The nanobody in this case covers a patch of strands and loops on a YceI-like lipid/polyisoprenoid-binding protein from Actinomycetes. Aromatic and aliphatic side chains from the strands form a hydrophobic area, and the neighboring loops add lysine, arginine and glutamate. All structures and binding outcomes here are computational estimates, and none has been measured.

Target sequence: MDLKGEWAIVAHTPKGDFDWKLSMEPDGDSFTGTLDLVESKVALEEGRVEGNRLSWKSTLVVPRKLRFSGNATIEGDEIFGEIRMGAFGVRSFGGRRVATEPAG

Starting nanobody: QVQLQESGGGLVQAGGSLRLSCAASGSISRIYIMGWYRQAPGKQRELVAHSKTDGSTKYADSVKGRFTISRDNAKNTVYLQMNSLKPEDTAVYYCNAEVRFQILGDIHYWGQGTQVTVSS

Co-folded model of the target and the binder:
Amino acid sequence: MDLKGEWAIVAHTPKGDFDWKLSMEPDGDSFTGTLDLVESKVALEEGRVEGNRLSWKSTLVVPRKLRFSGNATIEGDEIFGEIRMGAFGVRSFGGRRVATEPAG
Amino acid sequence: QVQLQESGGGLVQAGGSLRLSCAASGSISRIYIMGWYRQAPGKQRELVAHSKTDGSTKYADSVKGRFTISRDNAKNTVYLQMNSLKPEDTAVYYCNAEVRFQILGDIHYWGQGTQVTVSS
């Protein structure tokens, strides 16, 4: 399973769908990266890889300090998963790897 | 973070007028709604008026026709013109901003409040 790169995802929220980006760099059975929420950008911490499944934790600072968890499944260039935020609920998402092919 | 600073409260006789101001500062680019709430002793905080960025407004029934909310988006400031004041309008008036965040939704920020006292 190849998790490396940038992933364009659509997050489903009570206020509608939003375009976010997930960036990941593997390191053995772990990974680092970022989740770009447009209004803030958070690190992917404690990233773990198990087969085609990923898990991580992040800390939101704006608008509120909130530790949350994420999980995802990768199948080829497709990704889908959830962000779990305790009392603020769950945000599902799906998307695809950003193409890196040269122009032309 | 959004910070809200109210001004313009005070003591006024029944039938009089006051103009409240509230300036927003900080991370203000996503303020969706600004408005005013009030809380009288022994009562719950209630909406007085709010203004959305598209210019639409909403008023509590008890203040319609007497209070006017206006908004200066360039200054991120909202105003409440209060005319024909009654003793029942006596309360602490709180500025409120709703900020739209994609991950957590709409979040309310509050000022510290300004006292309005209407004497009979």

Numbering runs sequentially along each chain, without an antibody scheme. Binder positions 27 to 32 lie in CDR1, and 100 to 109 in CDR3. Initially, binder Ile103 and Leu104 cover the hydrophobic area, while Arg30 and Asp106 form salt bridges with target Glu39 and Lys15, respectively. Each design is compared with the template, the best sequence up to that point.

## Design 1: positions 32, 100, 103 and 104

Together, Y32L, R100Y, I103L and L104A are predicted to stabilize the complex. Arg100 held a positive charge near target Lys15. Tyr100 removes that likely repulsion, lies against Lys15 and Phe18, and hydrogen-bonds to Thr13. Binder Leu32 also reaches Lys15. Leu103 keeps most of isoleucine's hydrophobic partners, while Ala104 gives up target Leu60, Met85 and Phe88. No single mutation can be credited, and all four enter the template.

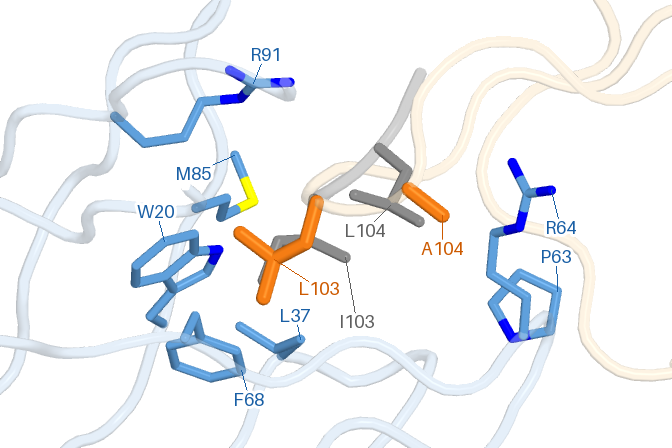
I103L and L104A near target Trp20, Leu37, Pro63 and Met85, with old side chains gray, new ones orange and target residues blue. Dashes in these pictures mark polar contacts in a single prediction; the text goes by what most predictions agree on, which may be fewer bonds.

## Design 2: position 102

With Q102P alone, the nanobody is far more likely to bind, by the model. Gln102 hydrogen-bonded to target Trp20, Glu39 and the Leu37 backbone. Proline forfeits these bonds, rests against Phe18 and Trp20, and keeps a backbone bond to Arg91. Its compact ring probably suits the aromatic surface while restraining CDR3, and glutamine's bonds may not have repaid the cost of shedding water. Pro102 joins the template.

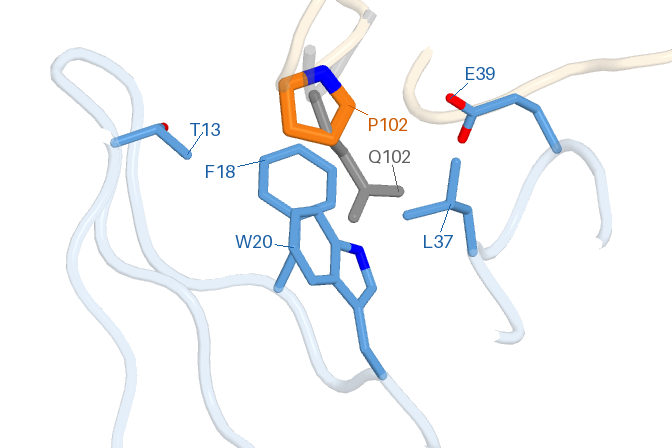
Q102P beside target Phe18, Trp20, Leu37 and Glu39.

## Design 3: positions 32, 101, 102 and 104

The combination of L32D, F101Y, P102Q and A104I is predicted to destabilize the complex greatly. Asp32 forms a salt bridge with target Lys15, Ile104 reaches Leu60, Leu66 and Phe88, and Tyr101 keeps phenylalanine's partners. These contacts apparently cannot offset the loss of proline and of binder Arg30's hold on target Asp17 and Phe18. The template stands.

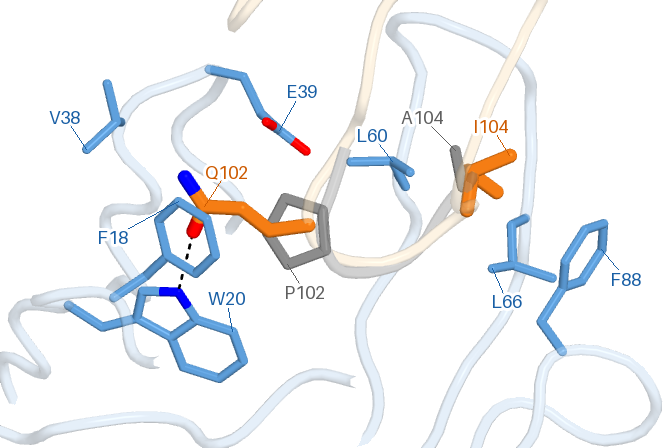
P102Q and A104I among target Phe18, Trp20, Leu60, Leu66 and Phe88.

## Design 4: positions 101 and 102

Making just F101Y and P102Q leaves binding far less likely in the model. Tyr101 still lies against target Glu39 and Pro63, and Gln102 recovers its hydrogen bonds to Trp20, Glu39 and Leu37. Given design 2, the removal of proline is the probable cause. Neither mutation is kept.

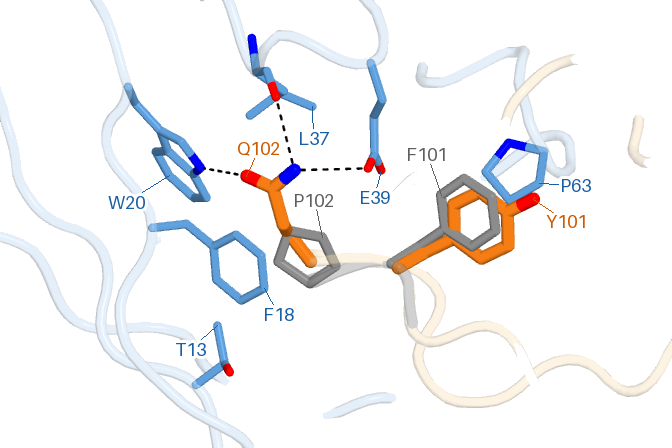
P102Q and F101Y near target Phe18, Trp20, Glu39 and Pro63.

## Design 5: positions 100 and 109

A large destabilization is predicted for Y100T with Y109R. The short threonine loses tyrosine's hydrogen bond to target Thr13 and only grazes Lys15 and Phe18. Position 109 is marginal to target Pro63 with either side chain, so the missing ring at 100 is the likelier explanation. The template is unchanged.

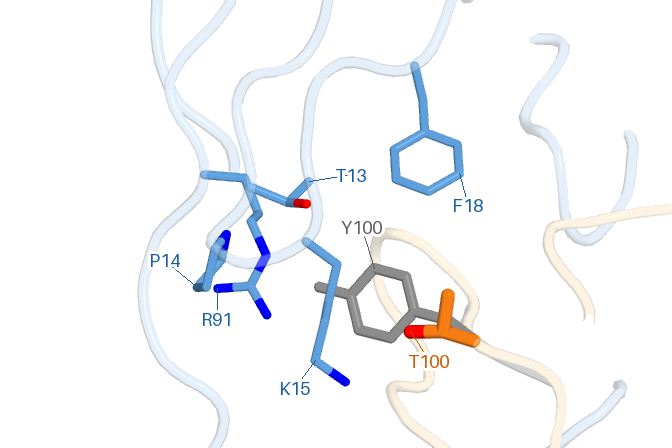
Y100T facing target Thr13, Lys15 and Phe18.

## Design 6: positions 28 and 101

I28L and F101L make the nanobody less likely to bind, by the model. Leu28 loses isoleucine's faint contact with target Val38 and Glu39, while Leu101 still meets Glu39 and Pro63. An aromatic ring may cover these two better, but the contacts alone do not explain the decline. Both mutations are dropped.

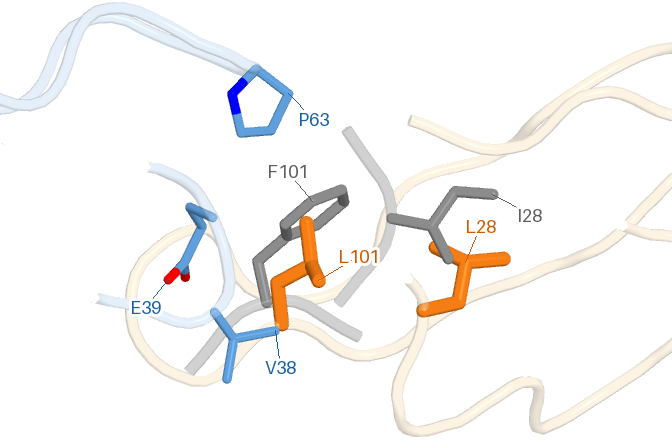
F101L and I28L near target Val38, Glu39 and Pro63.

## Design 7: position 29

On its own, S29H is predicted to destabilize the complex. Serine sits against target Glu39, whereas histidine turns to Val38 and hydrogen-bonds to its backbone. Binder Pro102 also loses contact with target Trp20, suggesting that the larger side chain disturbs the seating of CDR3. Ser29 stays.

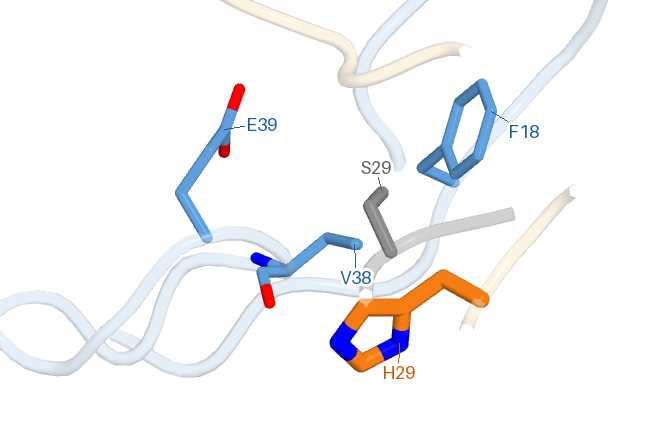
S29H beside target Phe18, Val38 and Glu39.

## Design 8: positions 27 and 30

The model rates binding less likely with S27V and R30S. Arg30 spans target Phe18 and hydrogen-bonds to the backbone of Lys15 and Asp17, but serine, presumably too short, makes no lasting contact. Val27 trades target Glu39 for a brush with Val38. Either loss could matter, and the template remains.

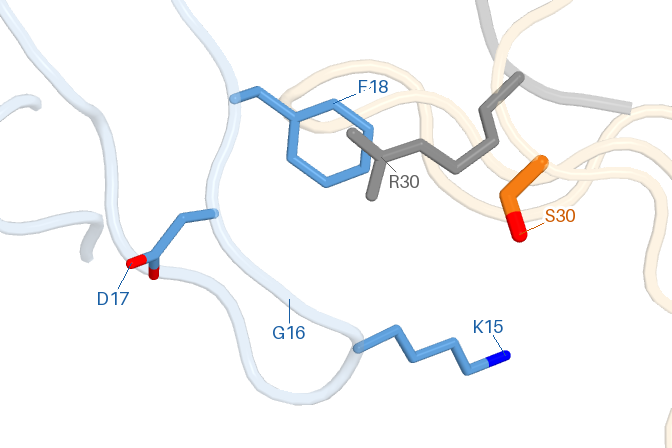
R30S opposite target Lys15, Gly16, Asp17 and Phe18.

## Design 9: positions 100 and 101

Pairing Y100T with F101M is predicted to destabilize the complex severely. Of tyrosine's target partners, Thr100 retains only Lys15, and Met101 keeps Glu39 but loses Pro63. The outcome echoes design 5 and points again to Tyr100, although both rings disappear here. Neither change is retained.

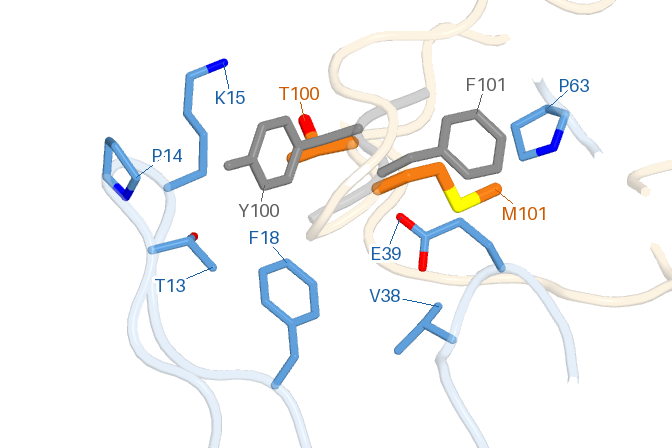
Y100T and F101M near target Thr13, Lys15, Phe18, Glu39 and Pro63.

## Design 10: positions 100 and 102

Y100Q and P102N leave the binder far less likely to bind, by the model. Polar amides replace the two rings that rested against target Phe18, plausibly a poor exchange on an aromatic surface. The model finds no reliable placement for the nanobody, so new contacts cannot be assigned. The template holds.

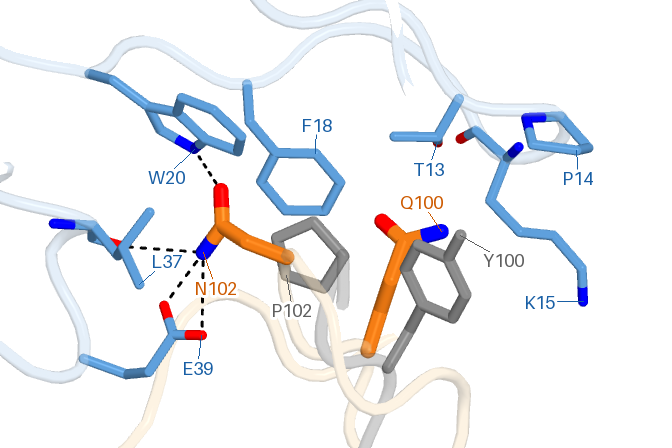
P102N and Y100Q with target Thr13, Lys15, Phe18 and Trp20.

## Design 11: positions 30, 100, 104 and 109

For R30G, Y100D, A104Y and Y109F, the prediction is a much less stable complex. The side chains that engaged target Lys15 and Phe18 from positions 30 and 100 are gone, and a bulky ring replaces alanine near target Pro63 and Arg64. Any benefit of aspartate near Lys15 is speculative, since the binding geometry is uncertain. The set is discarded.

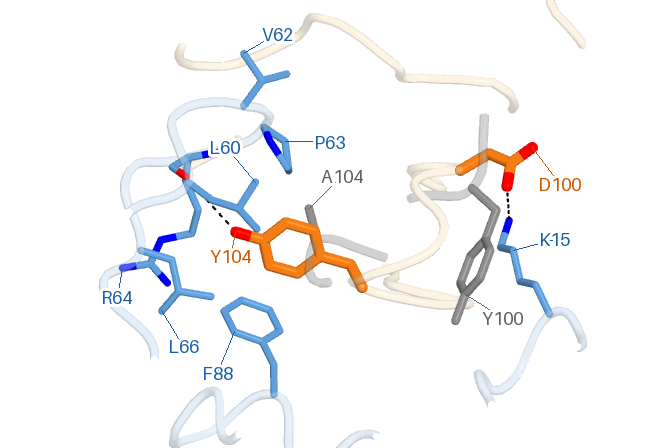
A104Y and Y100D with target Lys15, Pro63, Arg64 and Phe88.

## Design 12: positions 101 and 107

F101Y with I107Y is predicted to stabilize the complex. Tyr101 preserves the contacts with target Glu39 and Pro63, while Tyr107 extends isoleucine's reach from Pro63 to Arg64, whose long side chain can lie along a ring. Binder Tyr100 gains a hydrogen bond to target Arg91, and Pro102 now meets Thr13. The two contributions are not separated, but tyrosine is evidently tolerated at 101. This design becomes the template.

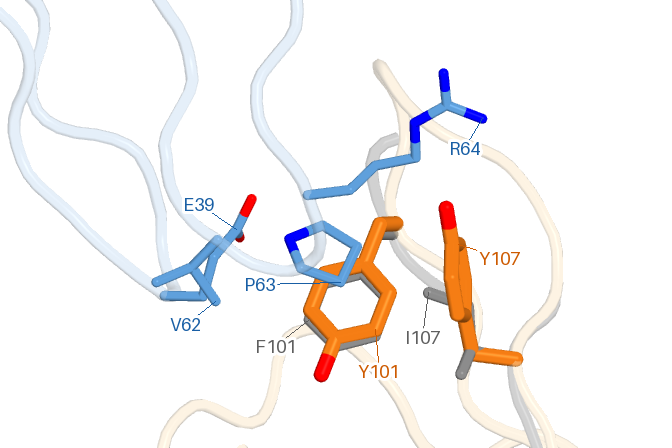
F101Y and I107Y beside target Glu39, Val62, Pro63 and Arg64.

## Design 13: positions 100, 103, 105 and 107

Binding becomes far less likely, by the model, with Y100W, L103M, G105F and Y107W. In the template, Leu103 nestles among target Trp20, Leu37, Phe68, Ile83 and Met85, and Gly105 skims Phe88. Adding so much bulk to CDR3 may crowd the site, but no dependable arrangement emerges to show it. The template is retained.

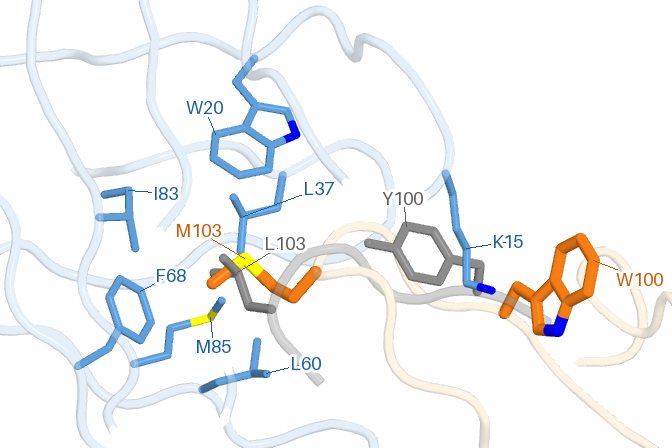
L103M and Y100W with target Lys15, Trp20, Leu37, Phe68 and Met85.

## Design 14: positions 27, 30, 102 and 104

S27V, R30F, P102I and A104L are together predicted to destabilize the complex sharply. Val27 and Phe30 make no stable target contacts. Ile102 leaves target Thr13 and Trp20 for Val38 and Glu39, hinting that hydrophobicity alone cannot replace proline's shape. Leu104 adds target Leu60, Arg64 and Phe88 without rescuing the design. None is carried forward.

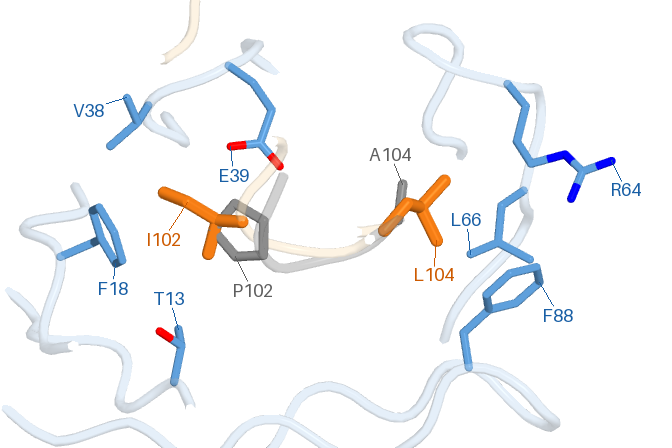
P102I and A104L among target Phe18, Val38, Glu39, Arg64 and Phe88.

## Design 15: positions 27, 29, 30 and 107

With S27R, S29D, R30F and Y107T, the model makes binding much less likely. The nanobody shifts, with Arg27 and Phe30 reaching target Val38. Asp29 loses serine's hydrogen bond to target Glu39, possibly through charge repulsion. Phe30 cannot make arginine's bonds to the target backbone, and Thr107 falls short of Arg64. The template stays in place.

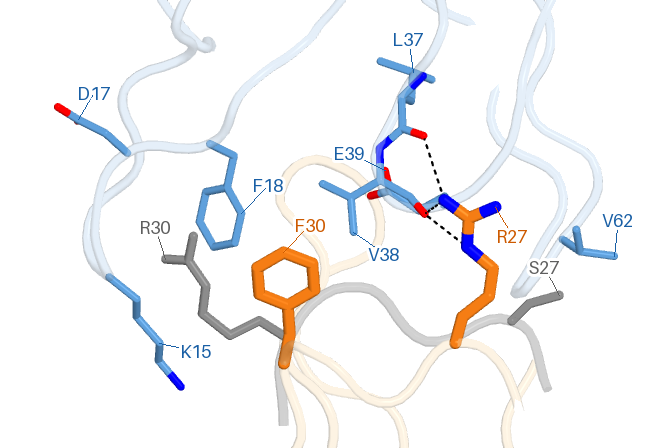
R30F and S27R near target Lys15, Asp17, Phe18 and Val38.

## Design 16: positions 102 and 103

A far less stable complex is predicted for P102D and L103Q. Asp102 hydrogen-bonds to target Trp20 and the Val38 backbone, and Gln103 to the Val62 backbone. However, Gln103 loses leucine's contacts with Trp20, Phe68 and Ile83. Burying polar groups in this hydrophobic area probably costs more than the new bonds return. Neither is adopted.

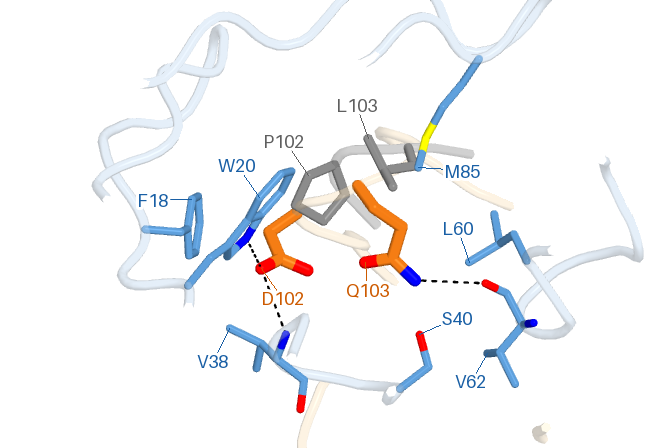
L103Q and P102D among target Phe18, Trp20, Val38, Val62 and Met85.

## What the target favors

Design 12 is the best overall, carrying Y32L, R100Y, F101Y, Q102P, I103L, L104A and I107Y. Its interface is modelled with confidence, and it is predicted to be far more likely to bind than the starting nanobody.

Final nanobody: QVQLQESGGGLVQAGGSLRLSCAASGSISRILIMGWYRQAPGKQRELVAHSKTDGSTKYADSVKGRFTISRDNAKNTVYLQMNSLKPEDTAVYYCNAEVYYPLAGDYHYWGQGTQVTVSS

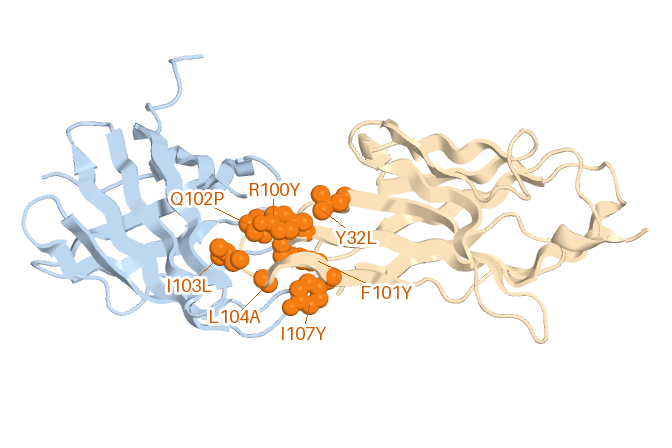
The final complex, with the target pale blue, the binder pale orange and side chains that differ from the start shown as orange spheres.

The predictions favor a CDR3 with proline at 102 against target Phe18 and Trp20, the one gain traced to a single mutation. Around it, on evidence from combined mutations, they favor tyrosine at 100 beside target Lys15 and Phe18, leucine at 103 in the hydrophobic area, and a small residue at 104. Aromatic rings at 101 and 107 suit the target's Pro63 region, and binder Asp106 keeps its salt bridge with target Lys15.

In CDR1, the predictions favor a small serine at 29 beside target Glu39 and arginine at 30 to reach the backbone of Lys15 and Asp17, with Leu32 resting against Lys15. They argue against replacing Pro102 or Tyr100, making 103 polar, enlarging 29, or adding bulk at several CDR3 positions at once. On this surface, extra hydrogen bonds and salt bridges appear to count for less than a well-seated loop with closely fitting rings and nonpolar side chains.